# Shaping a minibinder around a helix and a tryptophan loop

A tryptophan sat beside a phenylalanine on one loop of the target, an S-protein homolog from Pentapetalae. Together with a long, largely hydrophobic helix and a tyrosine-rich loop, that aromatic pair made up the site for a 66-residue, two-helix minibinder.

Target sequence: MKAHNIFLLILGLATYITFISLKQQPYHHNYYYFGNNIYNIHIINGFTNNSSLPLIVWCSSDDDSGDIGGRALQERDDFSWSVETKFWKNTMYLCTMKLDQKRRKFQAFHGNRDVQRCNPTNHCFWLVKEDGFYFSNDEIYWQKDFSWI

Starting binder: SIEDMSPEERRREIQRLQIAVAILRIIGYYLDRRRSRGEGSEEDEEMMRHAMATHNRAMIILAQLA

Co-folded model of the target and the binder:
């Protein structure tokens, strides 16, 4: 009871602070992009020049969500998993990628970075190609984020 | 308005909103822990919805100030 009342009071304070700051800003539909939601993360082997060498992927969360494990992806394979975001923590998944002599570790999902750009589809697609890593939320418009090196 | 803010006013508003976001995240964590222990109530869920809505609004303003 007493702890509950304390949290009600600090909730009221945080609301008041936010309201004062917001008095001139309209609400946007992207308001929901910062809350709890479910996103689907995809890693796609986009190599086209050697179908016998798999893309080795190992992904894990940095919190207690657990290790989603490793996969060997043939060309065009799509490895995916679901992430439920929580507003009180920043969910992050790190993936180690290896193909032949190429190796890279990258953030396959980072709540602060990816919530806005995966919306509105709630899909985060990573197409992994010979020259680097491409991101899309719709598999239509791709942006290269980084290379293997 | 945001366009008329001095750099000092902008920094102050960012700091205040960051404090509010931290508080709202603590509330969310606390209510989530109560839910996982089977101690949650309808009042807890209402508080969670309010905390989430307020957090999201604060984050929108922070993105605009950055």
């Amino acid at each position: 009871m007493k702890a509950h009342n304390i949290f009600l009071l600090i909730l009221g304070l945080a609301t008041y602070i936010t309201f004062i700051s917001l008095k001139q800003q309209p609400y946007h539909h992207n308001y929901y992009y910062f809350g709890n939601n479910i996103y689907n993360i995809h890693i796609i082997n986009g190599f086209t020049n050697n179908s016998s060498l798999p893309l080795i992927v190992w992904c894990s969360s940095d919190d207690d969500s657990g290790d989603i494990g490793g996969r060997a992806l043939q060309e065009r394979d799509d490895f995916s998993w679901s992430v439920e975001t929580k507003f009180w923590k920043n969910t992050m998944y790190l993936c180690t990628m290896k193909l032949d002599q190429k190796r890279r570790k990258f953030q396959a999902f980072h709540g602060n970075r990816d919530v806005q750009r995966c919306n509105p589809t709630n899909h985060c697609f990573w197409l992994v190609k010979e020259d680097g890593f491409y991101f899309s939320n719709d598999e239509i418009y791709w942006q290269k984020d980084f290379s293997w090196i | 308005s945001i366009e008329d803010m001095s750099p000092e006013e902008r920094r102050r508003e960012i700091q205040r909103l960051q404090i509010a976001v931290a508080i709202l995240r603590i509330i969310g964590y606390y209510l989530d822990r109560r839910r996982s222990r089977g101690e949650g109530s309808e009042e807890d869920e209402e508080m969670m919805r309010h905390a989430m809505a307020t957090h999201n609004r604060a984050m929108i303003i922070l993105a605009q100030l950055a």

All structures and binding outcomes here were computed, not measured. At each step, a script made substitutions in the binder's parent sequence, meaning the best design up to that point.

## The target's helix and aromatic pair

Relative to the parent sequence, p.Ile26Leu with p.Thr54Met made the predicted interaction neither stronger nor weaker. On binder helix 1, Ile26 had only grazed the target's Phe7, and leucine found no lasting partner. On helix 2, methionine lay against the target's Thr15 and Thr18, just as threonine had. The longer side chain reached nothing new, and neither substitution was kept.

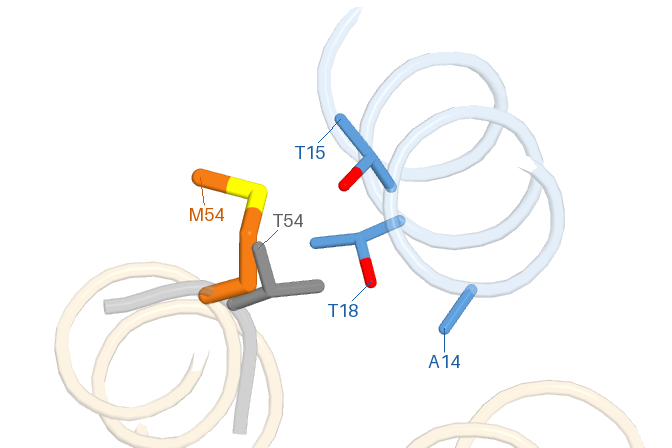
The binder's p.Thr54Met beside Ala14, Thr15 and Thr18, with the old side chain gray, the new one orange and target residues blue. Here and below, any dashes link polar atoms that lie close in one sampled model; the text goes by what most predictions agree on, which may be fewer bonds.

I'd call the next step, p.Arg25Gln with p.Tyr30Val on helix 1, neutral for predicted binding. Glutamine preserved arginine's hydrogen bond to the backbone of the target's Phe87 and its contact with Trp88, suggesting that this bond did not need a positive charge. Valine still met the target's Phe7, as tyrosine had. The parent sequence stayed.

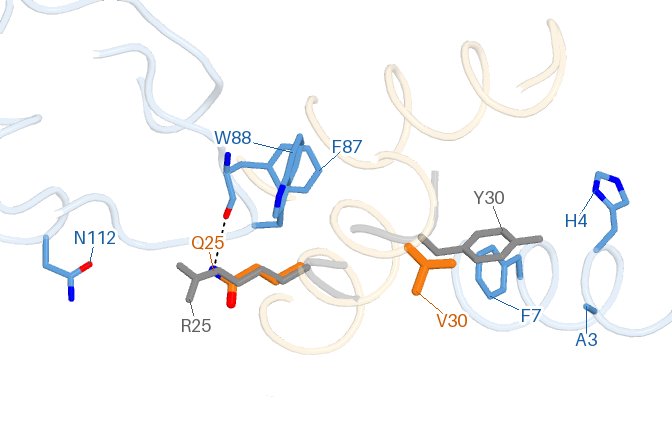
The substitutions p.Arg25Gln and p.Tyr30Val, with target residues including Phe7, Phe87 and Trp88.

With p.Ile27Thr and p.Ala51Val in place, the modelled target was engaged about as well as by the parent sequence, which was retained. On helix 1, the smaller, more polar threonine held on to the target's Phe7 but gave up Ile10 and Leu11. On helix 2, valine kept alanine's contact with Phe87 and added Leu11. Loss and gain may have offset each other.

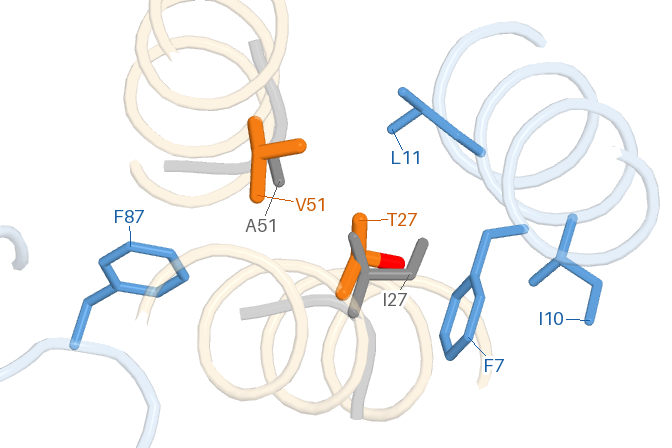
The substitutions p.Ile27Thr and p.Ala51Val near the target's Phe7, Ile10, Leu11 and Phe87.

The variant carrying p.Leu24Met and p.Gln64Lys paralleled the parent sequence in computed binding and was set aside. Leu24, on helix 1, had rested on the target's Ala14, whereas methionine only brushed Thr15 and Phe87. Near the end of helix 2, position 64 traded a faint touch on Gln25 for equally faint ones on Pro26 and His28.

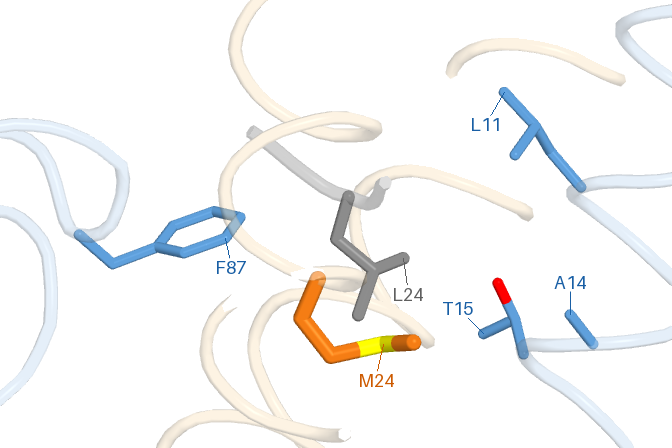
The substitution p.Leu24Met among the target's Leu11, Ala14, Thr15 and Phe87.

## The face of binder helix 2

One would expect the variant with p.Asp32Asn and p.Ile61Tyr to bind about as tightly as the parent sequence. Asparagine on helix 1 stayed against the target's Trp88 without aspartate's charge. Tyrosine on helix 2 kept isoleucine's contacts with Ser21 and Leu22, reached Gln25 and hydrogen-bonded to the Ser21 backbone. These additions brought no clear benefit, and the pair was dropped.

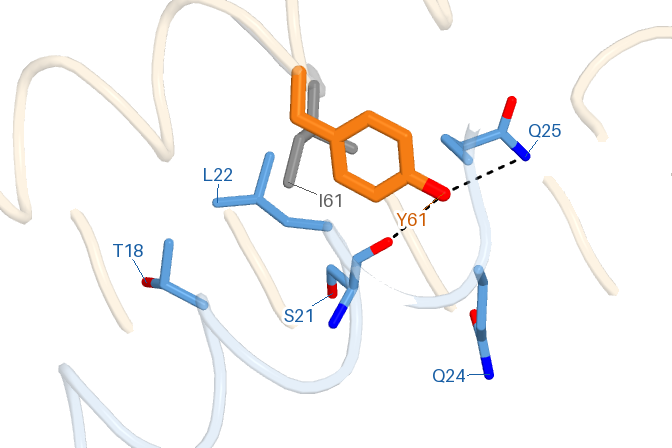
The substitution p.Ile61Tyr beside the target's Ser21, Leu22 and Gln25.

Together, p.Leu24Met, p.Met47Thr and p.Arg57Tyr left the predicted interaction about level with the parent sequence's, and were not kept. Position 24 again lost the target's Ala14. On helix 2, Met47 had spanned His4, Leu8 and Leu11, but the short threonine held none of them. Tyr57 kept arginine's contact with Leu22 and exchanged Thr18 for Gln25 and Tyr31, perhaps compensating.

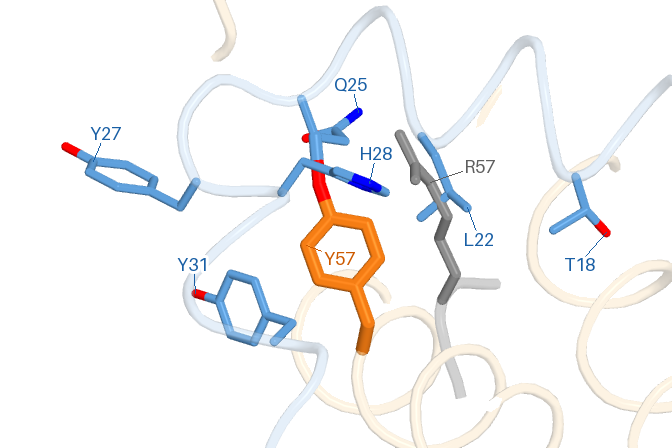
The substitution p.Arg57Tyr, with target residues including Thr18, Leu22, Gln25 and Tyr31.

I'd rate p.Asp32Phe with p.Met52Ser as neutral for modelled binding, so the parent sequence stood. Phenylalanine leaned on the target's Trp88, but pairing aromatic rings offered no evident advantage over aspartate. On helix 2, serine kept methionine's contact with Phe87 while releasing Gly35 and Asn36, which hinted that those contacts were dispensable.

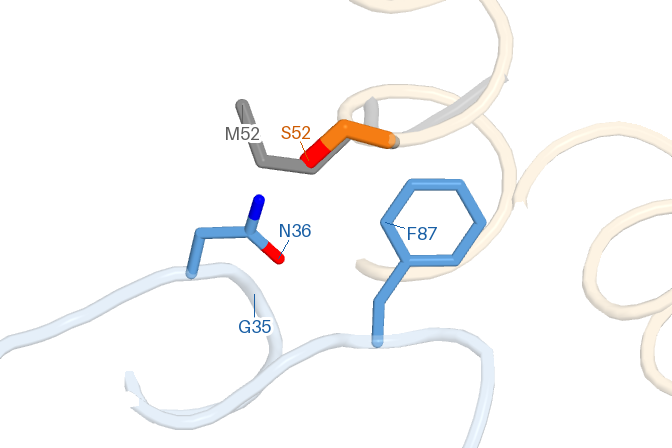
The substitution p.Met52Ser near the target's Gly35, Asn36 and Phe87.

With p.Met52Ala and p.Arg57Val, both on helix 2, the target was predicted to be engaged better, and this variant became the parent sequence. Alanine, like serine, touched only the target's Phe87. Valine covered Thr18 and Leu22 as arginine had, and a compact hydrophobic group may have suited that patch better than a flexible, charged one.

Elsewhere, the binder's Glu43 gained a hydrogen bond to the target's His4, and its Asn56 one to the Phe34 backbone. Each bond had also appeared in neutral variants, so neither explained the gain alone, and neither substitution could take sole credit.

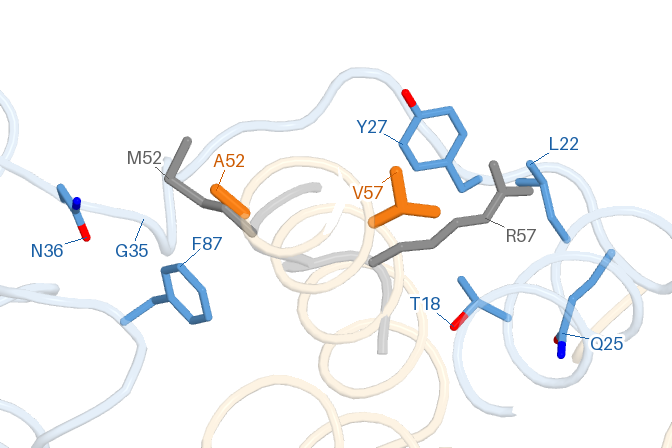
The substitutions p.Arg57Val and p.Met52Ala, with target residues including Thr18, Leu22 and Phe87.

## Along the target's helix and its neighboring loops

The predicted binding of the variant with p.Glu13Ser and p.Thr54Glu fell short of the new parent sequence's, and it was discarded. On helix 1, Glu13 had hydrogen-bonded to the target's Ser21, whereas serine bonded to Gln24. Position 54 moved from Thr18 to Thr15. Since methionine had been tolerated there, placing a charge against the target's helix may have been costly, though the step did not separate the two changes.

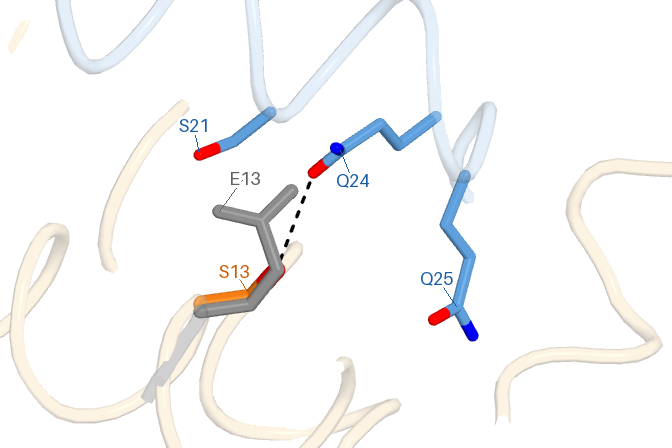
The substitution p.Glu13Ser beside the target's Ser21, Gln24 and Gln25.

One would expect p.Ile2Asp with p.Ile60Leu to leave binding about as tight as before. Ile2, in the binder's opening loop, had merely skimmed the target's Gln25, so little was lost when aspartate made no regular contact. On helix 2, leucine kept Phe34 and swapped Tyr27 for Tyr32, still setting a hydrophobic side chain against aromatic rings. Neither was carried forward.

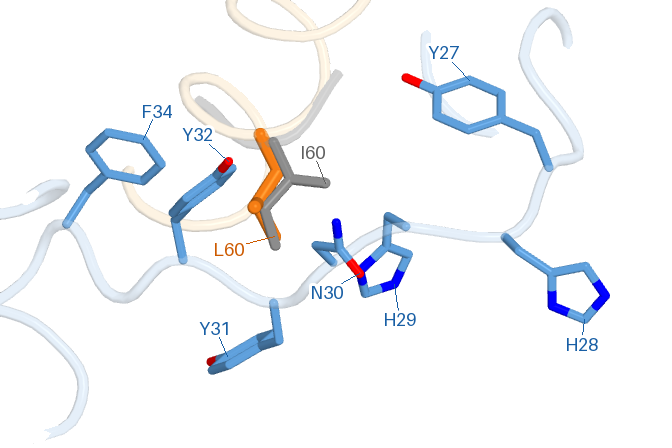
The substitution p.Ile60Leu, with target residues including Tyr27, Tyr32 and Phe34.

Relative to the parent sequence, p.Ile27Leu, p.Tyr30Lys and p.Met47Ile made the predicted interaction far weaker, and were rejected. The binder shifted on the target. Leu27 kept Ile10 but traded Phe7 and Leu11 for Ile6, Lys30 lost tyrosine's hold on Phe7, and Ile47 met Ile6 instead of Phe7, Leu8 and Leu11. The shift also brought the binder's Arg35 near the target's like-charged Lys86. Changing so much around Phe7 at once probably unseated this hydrophobic cluster.

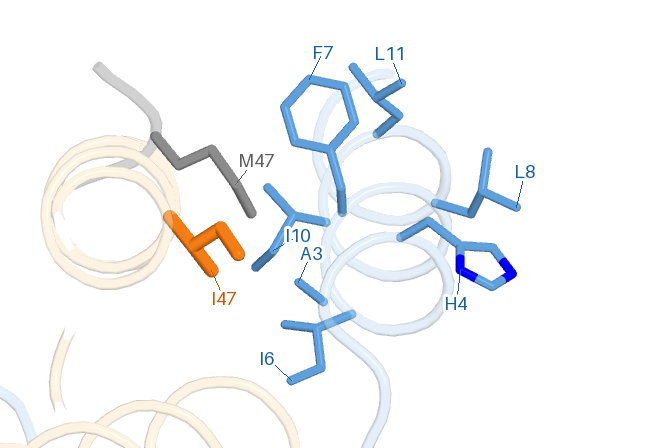
The substitution p.Met47Ile, with target residues including Ile6, Phe7, Leu8 and Leu11.

I'd call p.Tyr30Leu with p.Ala51Lys a heavy loser for predicted binding, and it went no further. The binder could not be placed reliably, so its new contacts were unknown. Tyr30 had touched the target's Phe7, and Ala51 its Phe87. Valine had been tolerated at both positions, making the long, charged lysine beside Phe87 the likelier culprit.

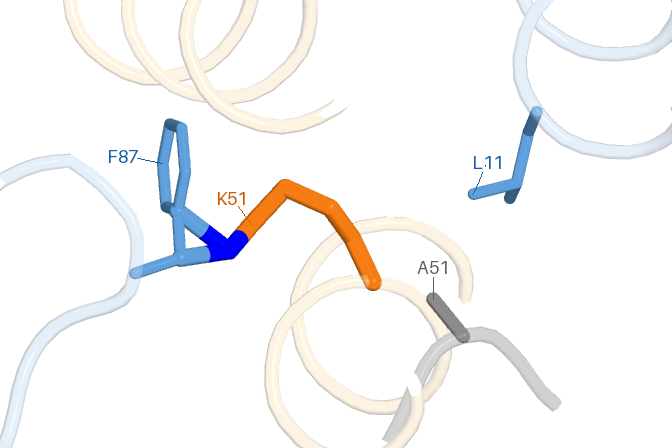
The substitution p.Ala51Lys near the target's Leu11 and Phe87.

## Around the target's Ser21

With p.Glu13Tyr, p.Arg25Leu and p.Gly28Ala on helix 1, the modelled target was engaged far worse, and the parent sequence remained. Again, no trustworthy placement emerged. Glu13 had bonded to the target's Ser21, Arg25 had bonded to the Phe87 backbone, and Gly28 had lightly touched Phe87 and Trp88. Unlike glutamine, leucine has no side-chain hydrogen-bond donor, and alanine might have crowded the rings, but these explanations remained guesses.

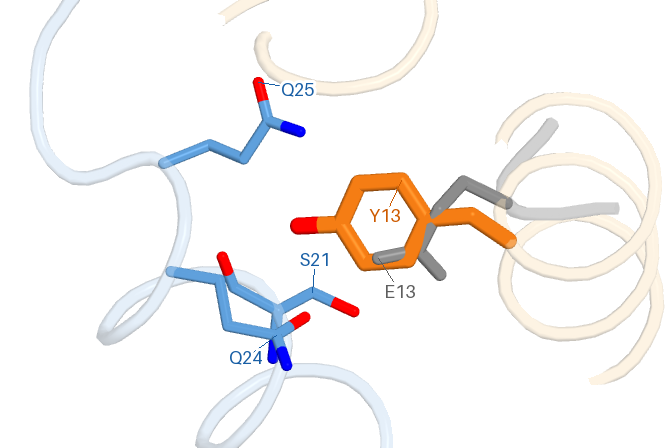
The substitution p.Glu13Tyr near the target's Ser21, Gln24 and Gln25.

The variant with p.Glu13Phe, p.Met47Ile and p.Asn56Leu badly underperformed the parent sequence in computed binding and was abandoned. Phe13 lay across the target's Ser21, Gln24 and Gln25 without glutamate's hydrogen bond, while Ile47 retained only Leu8. On helix 2, Leu56 moved from Tyr33 to Tyr32 and lost asparagine's bond to the Phe34 backbone. The binder's Met59 and Ile60 also left Phe34, so the damage may have come from loosening both ends of the interface.

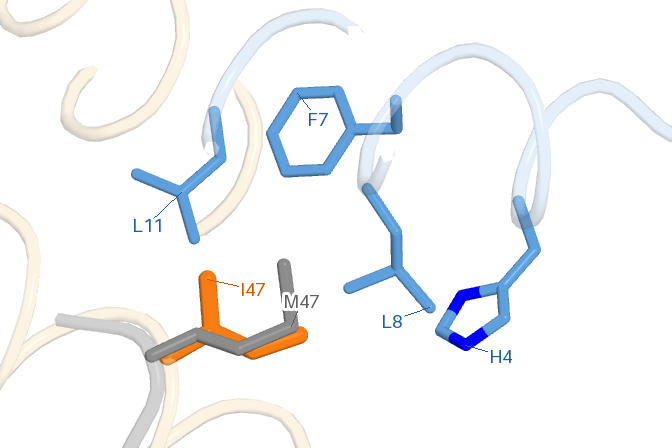
The substitution p.Met47Ile beside the target's His4, Phe7, Leu8 and Leu11.

One would expect the variant with p.Glu13Leu and p.Met59Tyr to bind about as tightly as the parent sequence, which stayed. Leu13 touched the target's Ser21 and Gln24, and Tyr59, on helix 2, added Tyr33 to methionine's contact with Phe34. The hydrogen bonds from binder positions 13 and 56 both vanished. Neither was apparently essential, at least with extra packing available, so their loss alone could not explain the earlier declines.

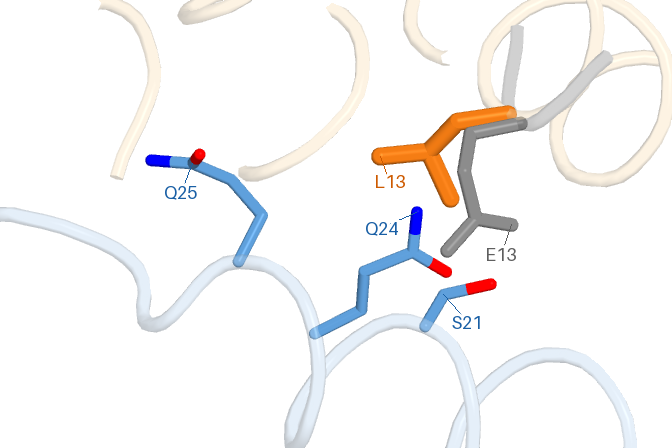
The substitution p.Glu13Leu beside the target's Ser21, Gln24 and Gln25.

Relative to the parent sequence, p.Leu17Ile, p.Tyr29Glu and p.Leu65Gln made the predicted interaction stronger, and all were kept. On helix 1, isoleucine added the target's Thr18 to leucine's contact with Ser21, while glutamate stayed against Trp88 as tyrosine had. At the end of helix 2, glutamine replaced leucine's simple contact with Gln25 with a hydrogen bond, a plausible match for that polar side chain. Their individual contributions were not isolated.

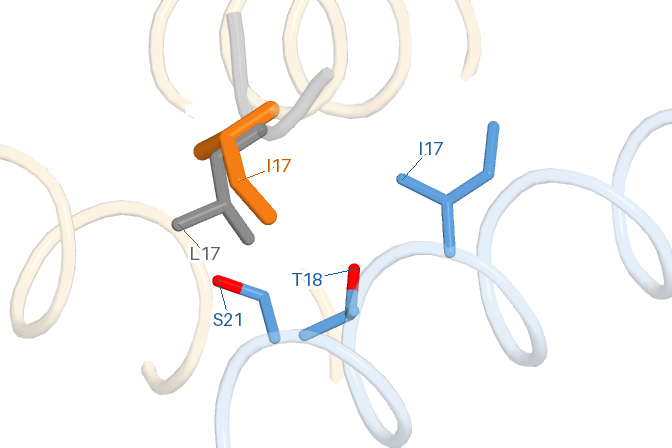
The substitution p.Leu17Ile beside the target's Ile17, Thr18 and Ser21.

## The whole interface

That variant was the best overall, carrying p.Leu17Ile, p.Tyr29Glu, p.Met52Ala, p.Arg57Val and p.Leu65Gln. It was predicted to bind far better than the starting design, with a confidently modelled interface.

Final binder: SIEDMSPEERRREIQRIQIAVAILRIIGEYLDRRRSRGEGSEEDEEMMRHAAATHNVAMIILAQQA

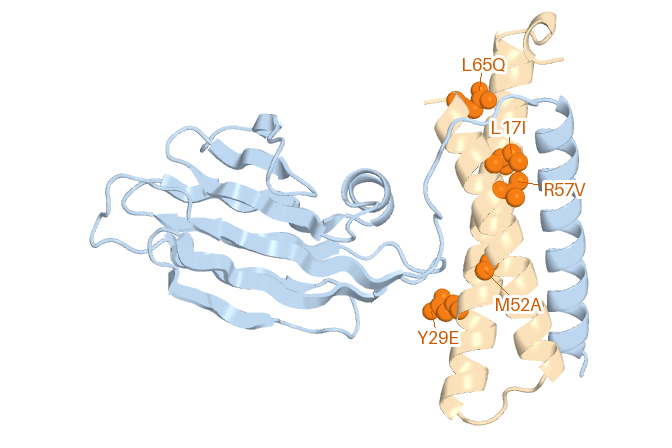
The final complex, with the target pale blue, the binder pale orange and side chains differing from the start as orange spheres.

Along the target's helix, the predictions favored hydrophobic cover. The binder's Ile23, Ile27, Tyr30 and Met47 covered the patch from Phe7 to Leu11, Ala20 and Leu24 met Ala14, and Ile17, Val57 and Ile61 covered Thr18, Ser21 and Leu22.

At the target's Phe87, they favored small side chains at binder positions 51 and 52 and a hydrogen-bond donor at 25. Positions 29 and 32 met Trp88 without needing aromatic rings. The target's Phe34 was held by the binder's Asn56, Met59 and Ile60, while polar Glu13 and Gln65 suited its Ser21 and Gln25.

The predictions argued against lysine at binder positions 30 and 51, glutamate at 54, isoleucine at 47, leucine at 25 and 56, and aromatic rings at 13. Each appeared only alongside other substitutions, so these were cautions rather than proven causes. Overall, the modelled target favored compact hydrophobic side chains in the middle of the interface and polar partners at its edges.